# Reshaping an antibody against TrpR protein YerC/YecD

A tyrosine at the start of a helix was the lone aromatic residue in this antibody's site on the TrpR protein YerC/YecD from Coriobacteriales. Just before it ran a short loop, and before that a helix ending in an arginine and an aspartate.

Target sequence: MSCPWRRAGRMARSASERIGSADAERLYRAVGLVSDPFEARAFLQDLLSPKEVEELARRLRVATMLRDGASYLEVSRQTGASSTTVSRVSKCLNGEAGGYRRVLARMDGE

Starting antibody Fv: VH: EVQLVESGGGLVQPGGSLRLSCAASGYTISSRYTHWVRQAPGKGLEWVGYNYLKTGSTNYNEKFKGRFTISSDKSKNTAYLQMNSLRAEDTAVYYCSRADMGRGFSYWGQGTLVTVSS VL: DIQMTQSPSSLSASVGDRVTITCRASQAIIHTLAWYQQKPGKAPKLLIYSASNLQTGVPSRFSGSGSGTDFTLTISSLQPEDFATYYCQEAYSLPTTFGQGTKVEIK

In silico complex, binder last:
């Protein structure tokens, strides 16, 4: 099952607003070069607004609670995530990419 | 591979007590919710409760609160269901199960039979 | 508490038949519904999670659909090994609750 965070733009975007797959691959590569929590904090704080950091942290907490077996309502209540957010994180957690599963498993082994 | 094995079932008189065990292998029991579900002979499935050792969280079907206690021992990688003041209607196969991944109950043991009879 | 109502309570069908089992929740549960198969003397086995997702190792003849309150399990071509009782379960809240079960008998 594919991860559903793809933006479904309701308004047509102009042709001049182009961030393509090469830019995304460059981002993935940059994240993959970060190897310790201090460097990760520095990079993410430069890259993301405080609100964006909060939202990503919320999604990680949602994924962790779901992975562990918390009920839908328990996750929503404890994280403040909407039912839509919880559902979307659940689909990604169970999806083909396996990003949450791999990273969470490695965090458990620390 | 993940496995759950229940034990401790048997014949007990009304008013008696019994402790069921759920030995987990292939994962650390404290890292996941562990649920207990029972099934009376010829009947459907009924949720008993859960324990989540990581936070100490427990929750019980209100029908059993006060009589049943769910706990875990991390050092033995085992969950427990303590049943007190047993009644004939508590006769059932008791399963432990791991809920995870937003999926409901992905892993089940084979169950242990509890018979409450004079 | 959420009540889960399955229908039918039992059915008989022939190998190759398309079988449909329904489950209705007493309140909306989005798509947090699971389907289980249970054979006599065995533990339940998860078939479908989140209303429509096939659990690993489950044959593709099983499928699930629905959201909100009305859900369906479909077996597209019934096989002899599909003789079992089927349960739905809401994974939305606590207490988590199961339907009463649907017994599928092979003619």
């Amino acid at each position: 099952m594919s991860c559903p965070w793809r933006r479904a733009g309701r308004m047509a975007r102009s042709a001049s607003e182009r961030i393509g797959s090469a830019d995304a691959e460059r981002l993935y590569r940059a994240v993959g070069l970060v190897s310790d929590p201090f460097e990760a904090r520095a990079f993410l704080q430069d890259l993301l607004s405080p609100k964006e950091v909060e939202e990503l942290a919320r999604r990680l907490r949602v994924a962790t609670m779901l992975r562990d077996g918390a009920s839908y309502l328990e996750v929503s209540r404890q994280t403040g995530a909407s039912s839509t957010t919880v559902s979307r994180v659940s689909k990604c957690l169970n999806g083909e990419a396996g990003g949450y599963r791999r990273v969470l498993a490695r965090m458990d082994g620390e | 591979e993940v496995q759950l094995v229940e034990s401790g079932g048997g014949l007990v008189q009304p008013g008696g007590s019994l402790r069921l065990s759920c030995a987990a292998s292939g994962y650390t029991i404290s890292s996941r919710y562990t649920h207990w579900v029972r099934q009376a002979p010829g009947k459907g499935l009924e949720w008993v409760g859960y324990n989540y050792l990581k936070t100490g969280s427990t929750n019980y079907n209100e029908k059993f609160k006060g009589r049943f206690t769910i706990s875990s021992d991390k050092s033995k990688n085992t969950a427990y269901l303590q049943m007190n003041s047993l009644r004939a209607e508590d006769t059932a196969v008791y399963y432990c199960s791991r809920a995870d991944m937003g999926r409901g109950f992905s892993y089940w043991g084979q169950g242990t039979l509890v018979t409450v009879s004079s | 508490d959420i009540q889960m109502t399955q229908s039918p309570s039992s059915l008989s069908a022939s190998v190759g038949d398309r079988v449909t089992i329904t489950c209705r929740a007493s309140q909306a549960i989005i798509h947090t519904l699971a389907w289980y198969q249970q054979k006599p003397g065995k533990a339940p086995k998860l078939l479908i999670y989140s209303a429509s997702n096939l659990q690993t190792g489950v044959p593709s003849r099983f499928s699930g659909s629905g959201s909100g309150t009305d859900f369906t399990l479909t077996i597209s071509s019934l096989q002899p090994e599909d003789f079992a009782t089927y349960y739905c379960q809401e994974a939305y809240s606590l207490p988590t609750t199961f339907g009463q079960g649907t017994k599928v008998e092979i003619k």

All structures and binding effects described here were predicted, and none was measured. Binder residues carry HC for heavy chain or LC for light chain, while unlabelled residues belong to the target. Numbering is sequential along each chain and follows no antibody scheme.

At the outset, CDR-H1 and CDR-H2 surrounded Asp68, CDR-H3 hydrogen-bonded to the backbone of Leu66 and Arg67, and the light chain cradled Tyr72. A script chose the replacements, making each mutant from the working design, the best one so far.

## LC A91N/L94T

With LC A91N/L94T in CDR-L3, predicted binding went up. LC Ala91 had only grazed Ser71 and Tyr72, whereas the asparagine made a backbone-to-backbone hydrogen bond with Tyr72. LC Thr94 brushed Ser71, as the leucine had. The new bond may have helped, but neither replacement was tested alone. Both were carried forward.

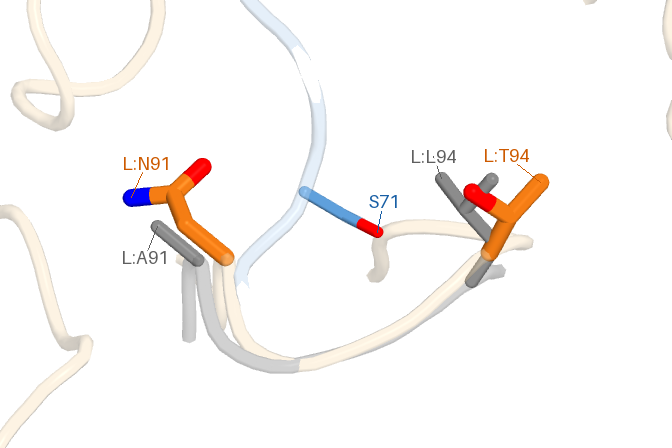
LC A91N/L94T near Ser71, with old side chains in gray, new ones in orange and target residues in blue. In every panel, a dashed line is a polar contact in that particular model; only those that persist from model to model count as bonds in the text.

## HC Y52F

The change HC Y52F in CDR-H2 left the modelled hold neither tighter nor looser. Phenylalanine still lay against Asp68 but lacked the hydroxyl that had hydrogen-bonded to it, suggesting that this bond was dispensable. The backbone bond from LC Asn91 to Tyr72 also disappeared. The working design stayed as it was.

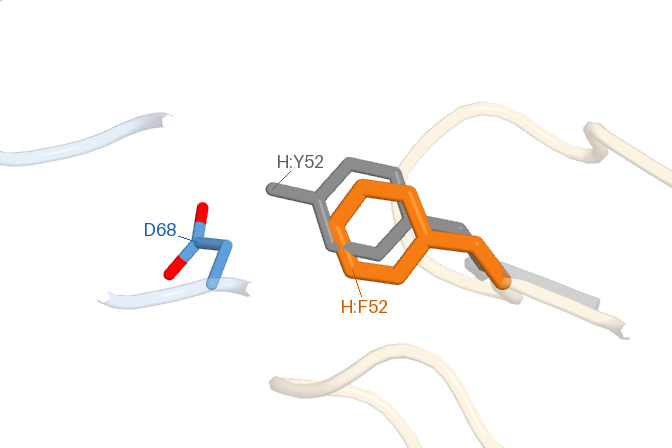
HC Y52F beside Asp68.

## HC Y33K

After HC Y33K in CDR-H1, computed binding was greatly reduced. The tyrosine had covered Asp68, Gly69 and Ala70, with a backbone hydrogen bond to Asp68 and another hydrogen bond to Glu74. The lysine mutant could not be placed reliably, so its contacts were unknown, and it was dropped. A flexible, charged chain was probably a poor substitute for a flat ring over this loop.

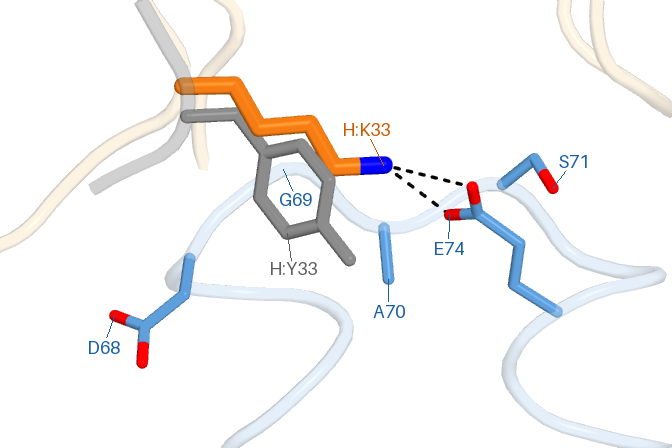
HC Y33K with Asp68, Gly69, Ala70, Ser71 and Glu74.

## LC H31E

Against the working design, the LC H31E mutant was predicted to bind tighter. By this stage the CDR-L1 histidine only skimmed Ser87, while glutamate hydrogen-bonded to both Tyr72 and Ser87. A carboxylate is a good partner for hydroxyl groups, which may have outweighed losing the LC Asn91 backbone bond to Tyr72. The glutamate was kept.

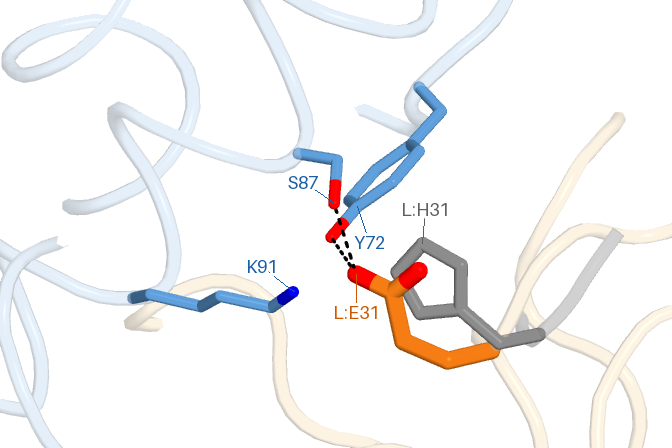
LC H31E with Tyr72, Ser87 and Lys91.

## HC Y52F, with LC Glu31 in place

On the updated design, HC Y52F seemed binding-neutral in the prediction. Once more the ring stayed against Asp68 and the hydrogen bond went, at no apparent cost. The replacement was not adopted.

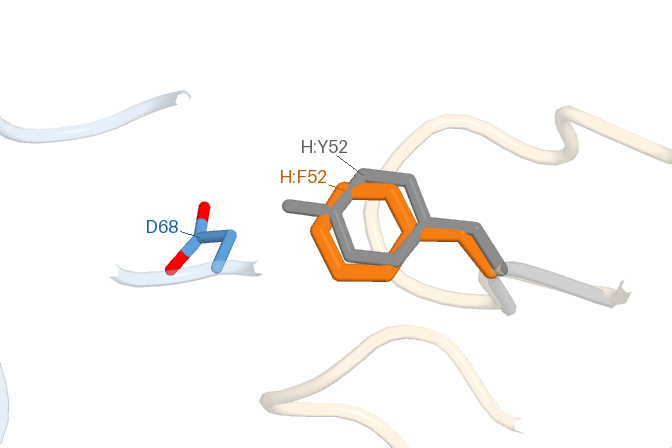
HC Y52F next to Asp68.

## HC S31G/T34S/Y52F

With HC S31G/T34S/Y52F, expected binding stayed put. In CDR-H1, HC position 31 remained at the fringe of Asp68 and HC position 34 had no lasting target contact, while the phenylalanine behaved as before. The HC Arg32 salt bridge to Asp68, the HC Met101 backbone bond to Arg67 and the LC Ile30 contact with Tyr72 were lost without a clear net penalty. The mutant was set aside.

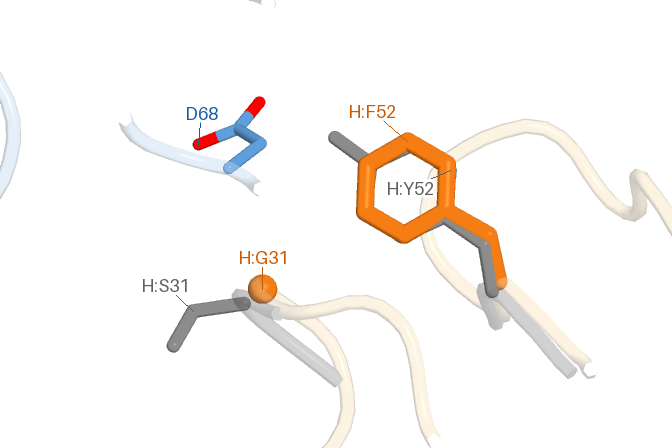
HC S31G/Y52F around Asp68.

## HC Y52H/S106A and LC T96S

Combining HC Y52H/S106A with LC T96S loosened the predicted hold. Histidine rested against Asp68 without the tyrosine's hydrogen bond, and LC Ile30 came away from Tyr72. The other positions, in CDR-H3 and CDR-L3, made no stable target contact before or after.

Phenylalanine had given up the same bond harmlessly, so the smaller, more polar ring or an indirect effect of the other replacements was a likelier cause. None was kept.

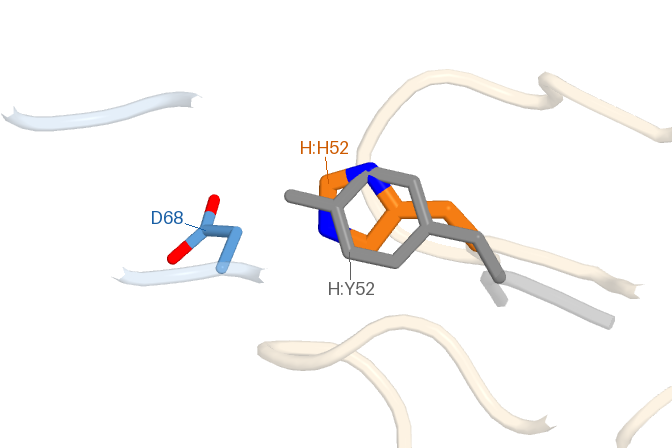
HC Y52H beside Asp68.

## HC D100W

Binding after HC D100W was predicted to be reduced. This CDR-H3 aspartate had lightly touched the stretch from Leu66 to Gly69. Tryptophan leaned on Arg67, but a backbone bond between LC Tyr92 and Tyr72 was lost. The bulky ring may have shifted how the antibody sat, and the aspartate stayed.

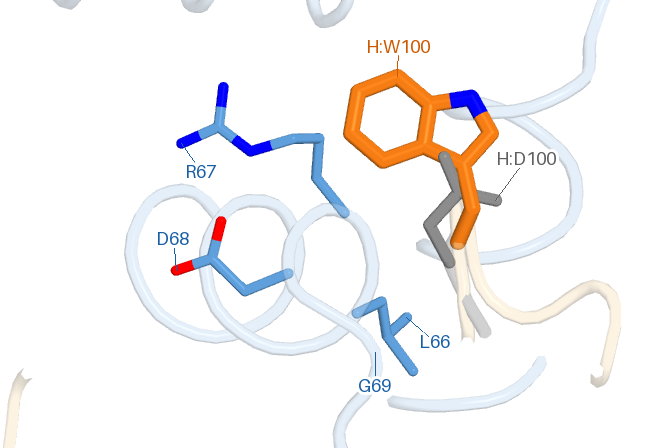
HC D100W with Leu66, Arg67, Asp68 and Gly69.

## HC Y52F and LC S52D/P95S

The mutant carrying HC Y52F and LC S52D/P95S was computed to bind tighter than the working design. Phenylalanine again kept the ring contact with Asp68 without the hydrogen bond. Neither light-chain position, in CDR-L2 and CDR-L3, engaged the target steadily before or after.

Elsewhere, HC Ser57 gained a hydrogen bond to Glu74. Meanwhile HC Arg32 lost its salt bridge to Asp68, LC Tyr92 its backbone bond to Tyr72, and LC Ser93 its packing against Leu73. These contacts did not readily explain the gain. HC Y52F alone had been neutral, which pointed to the light-chain replacements or the combination. All three entered the working design.

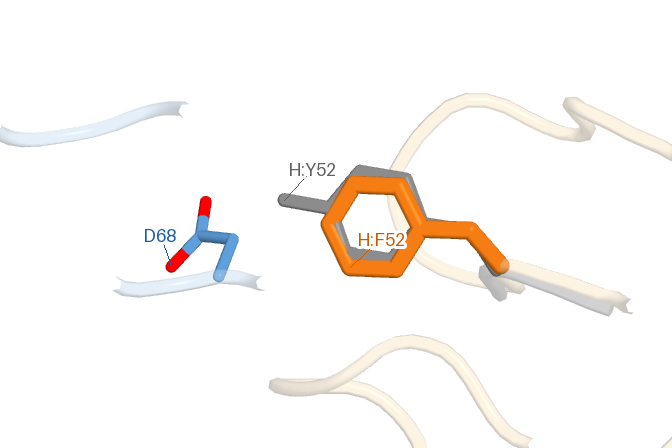
HC Y52F alongside Asp68.

## LC Y92F

As modelled, LC Y92F in CDR-L3 seemed neither to help nor to hurt binding. Phenylalanine preserved the contact with Tyr72 and the backbone bond to Leu73, though it no longer nestled against Leu73. The hydroxyl appeared to contribute little, and the working design kept its tyrosine.

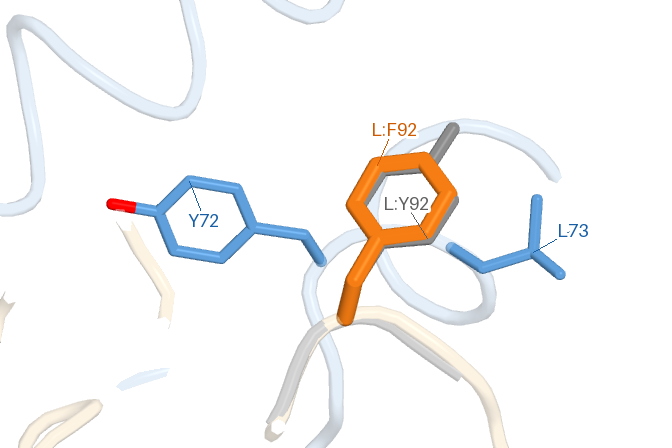
LC Y92F with Tyr72 and Leu73.

## LC Y49H

With the framework replacement LC Y49H, predicted binding held level. Histidine lay against Asn94 as tyrosine had, so a smaller ring apparently sufficed beside this polar side chain. It was not carried forward.

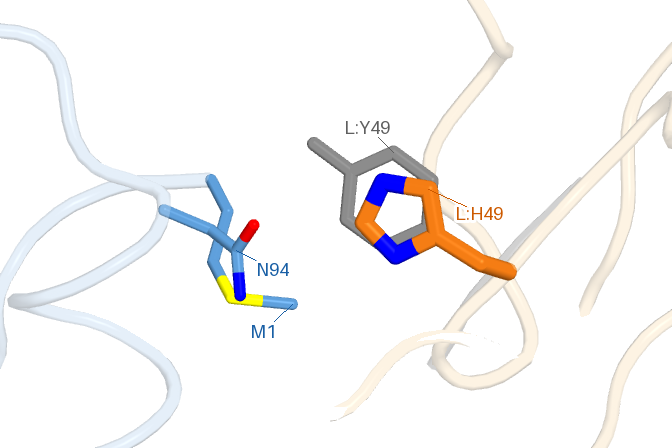
LC Y49H with Met1 and Asn94.

## HC D100E

The change HC D100E made the computed hold neither tighter nor looser. Glutamate kept the negative charge and, despite its extra methylene, made the same glancing contacts from Leu66 to Gly69. The aspartate remained.

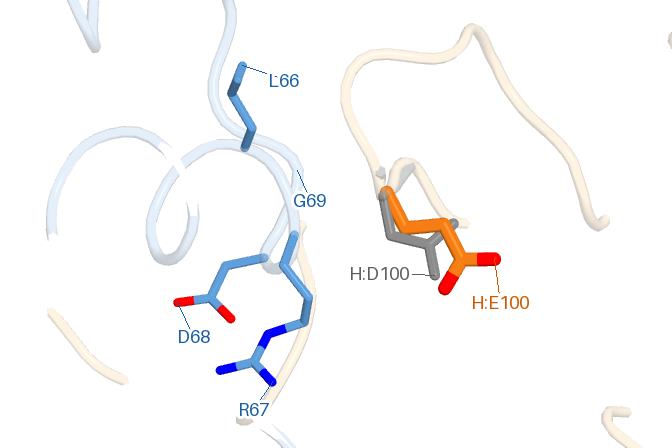
HC D100E near Leu66, Arg67, Asp68 and Gly69.

## HC S31G and LC S93T

After HC S31G and LC S93T, predicted binding was essentially unchanged. Both positions stayed peripheral, the first near Asp68 and the second, in CDR-L3, near Ser71 and Leu73. Hydrogen bonds from HC Tyr33 and HC Ser57 to Glu74 vanished, as did the HC Met101 backbone bond to Arg67, suggesting that these were not essential. Neither replacement was retained.

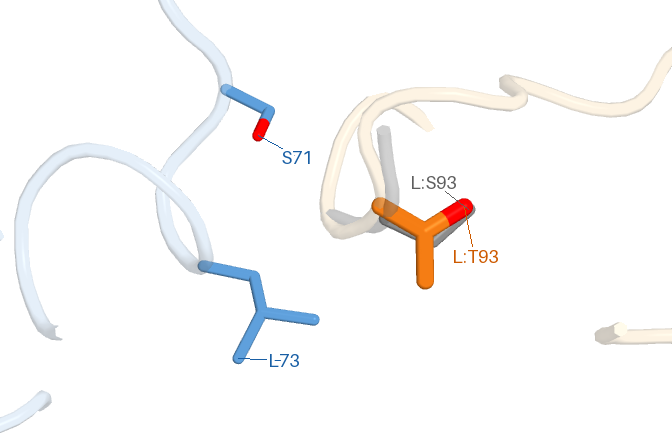
LC S93T with Ser71 and Leu73.

## LC Y92Q

Compared with the working design, the LC Y92Q mutant was predicted to bind far more weakly. Glutamine kept the backbone bond to Leu73 but lost the ring's packing against Tyr72 and Leu73. LC Ile30 and LC Glu31 also let go of Tyr72, the glutamate forming a salt bridge with Lys91 instead.

Since phenylalanine had been tolerated, an aromatic ring here probably organized the light chain's grip on Tyr72. The mutant was discarded.

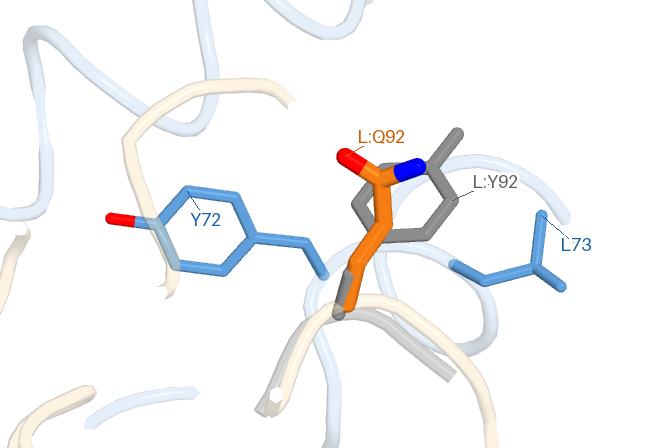
LC Y92Q with Tyr72 and Leu73.

## HC S31G/M101Y and LC E31D

Together, HC S31G/M101Y and LC E31D seemed to hurt modelled binding. In CDR-H3, HC Tyr101 kept the methionine's backbone bonds and its contact with Arg67, but lost those with Leu93 and Arg101. LC Asp31, shorter than glutamate, no longer hydrogen-bonded to Tyr72 or Ser87 and only grazed them. HC Gly31 stayed marginal to Asp68, and HC Lys54 moved away from the like-charged Arg67.

Either the lost packing or the shorter acid could have been responsible. The set was dropped.

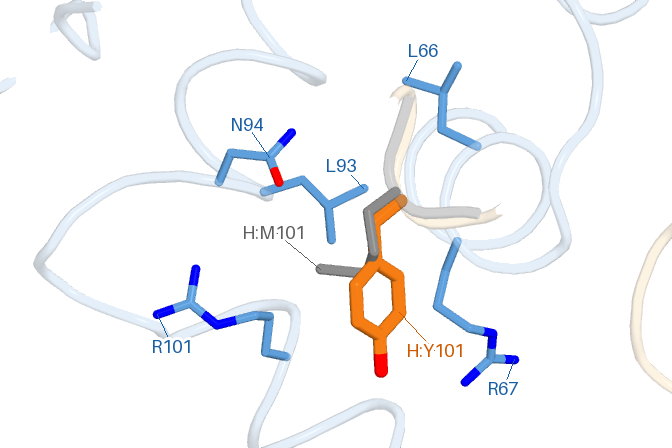
HC M101Y with Leu66, Arg67, Leu93, Asn94 and Arg101.

## HC S31D and LC S50A/N53D

With HC S31D and LC S50A/N53D, expected binding went down. In CDR-L2, LC Asn53 had rested against Met1 and LC Ser50 had brushed it, and both contacts disappeared. HC Asp31 remained at the edge of Asp68, where its charge may have been unwelcome. LC Glu31 lost its hold on Tyr72, although LC Asn91 regained its backbone bond there. No single cause was isolated, and nothing was kept.

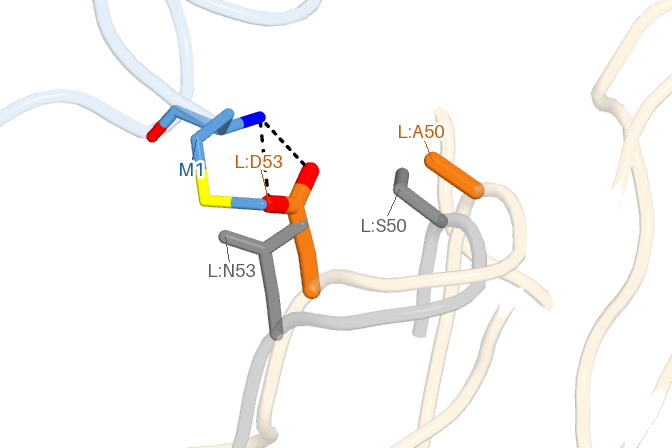
LC S50A/N53D near Met1.

## HC F105P

The change HC F105P tightened the predicted hold. Neither residue at this CDR-H3 position made a lasting target contact, so the contacts offered no explanation. Proline restricts the backbone and might have favored a loop shape suited to the target. It joined the working design.

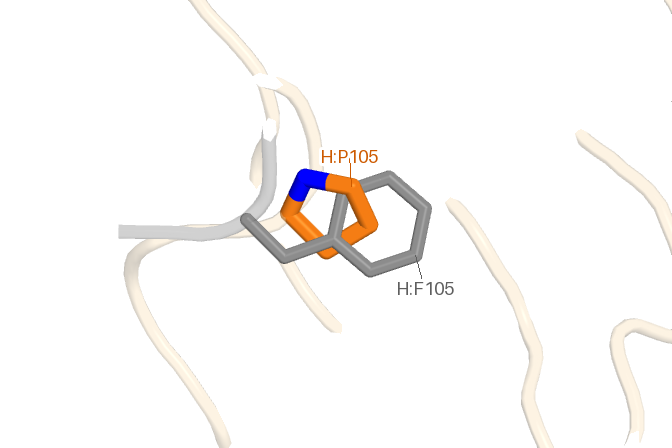
HC F105P, with no target residue close enough to be drawn.

## HC R32T and LC S50R

After HC R32T and LC S50R, computed binding was reduced. LC Arg50 reached Ser90 and Lys91, where the serine had made no stable contact, but brought positive charge near a lysine. In CDR-H1, threonine removed a like charge from beside Arg67 yet only skimmed Asp68, which the arginine had pressed against. HC Lys54 also lost its salt bridge to Asp68. Thinner contact with that aspartate was one plausible cause, and the pair was rejected.

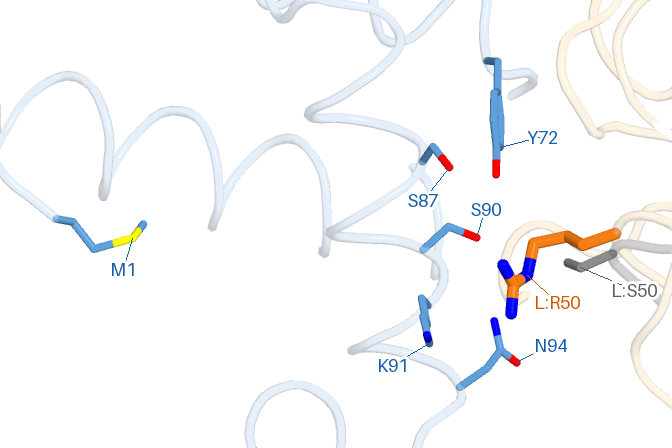
LC S50R with Met1, Tyr72, Ser87, Ser90, Lys91 and Asn94.

## The final design: HC Y52F/F105P and LC H31E/S52D/A91N/L94T/P95S

The best design overall carried HC Y52F/F105P and LC H31E/S52D/A91N/L94T/P95S. It was predicted to bind far better than the starting antibody, and its interface was modelled with confidence.

Final sequence: VH: EVQLVESGGGLVQPGGSLRLSCAASGYTISSRYTHWVRQAPGKGLEWVGYNFLKTGSTNYNEKFKGRFTISSDKSKNTAYLQMNSLRAEDTAVYYCSRADMGRGPSYWGQGTLVTVSS VL: DIQMTQSPSSLSASVGDRVTITCRASQAIIETLAWYQQKPGKAPKLLIYSADNLQTGVPSRFSGSGSGTDFTLTISSLQPEDFATYYCQENYSTSTTFGQGTKVEIK

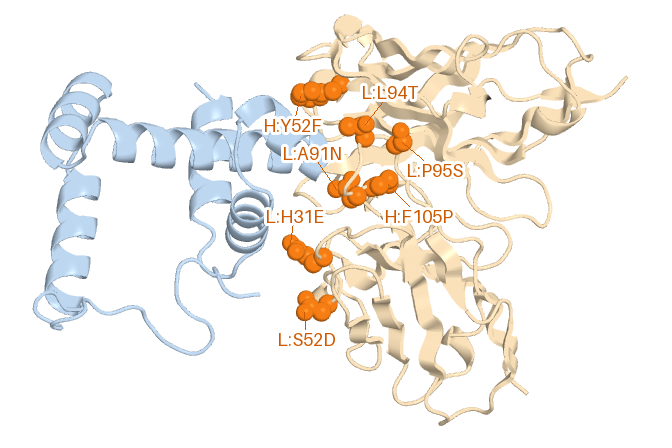
The whole final complex, with the target in pale blue, the binder in pale orange and side chains that differ from the start as orange spheres.

## What this target wanted from a binder

Around Tyr72, the predictions favored an aromatic ring at LC position 92, either tyrosine or phenylalanine, and a glutamate at LC position 31 that reached both Tyr72 and Ser87. Around Asp68 and the adjoining loop, they favored HC Tyr33 and either tyrosine or phenylalanine at HC position 52.

The favored designs also kept HC Arg32 and HC Lys54 beside Asp68, and the flexible, hydrophobic HC Met101 against Arg67, Leu93 and Arg101, though none of these was tested alone. Away from direct contact, proline was preferred to phenylalanine at HC position 105.

The clearest things to avoid were trading the rings of HC Tyr33 or LC Tyr92 for flexible polar chains, followed by putting tryptophan at HC position 100, where either acid served. Several hydrogen bonds came and went with little effect on predicted binding, while the largest losses followed the removal of those rings.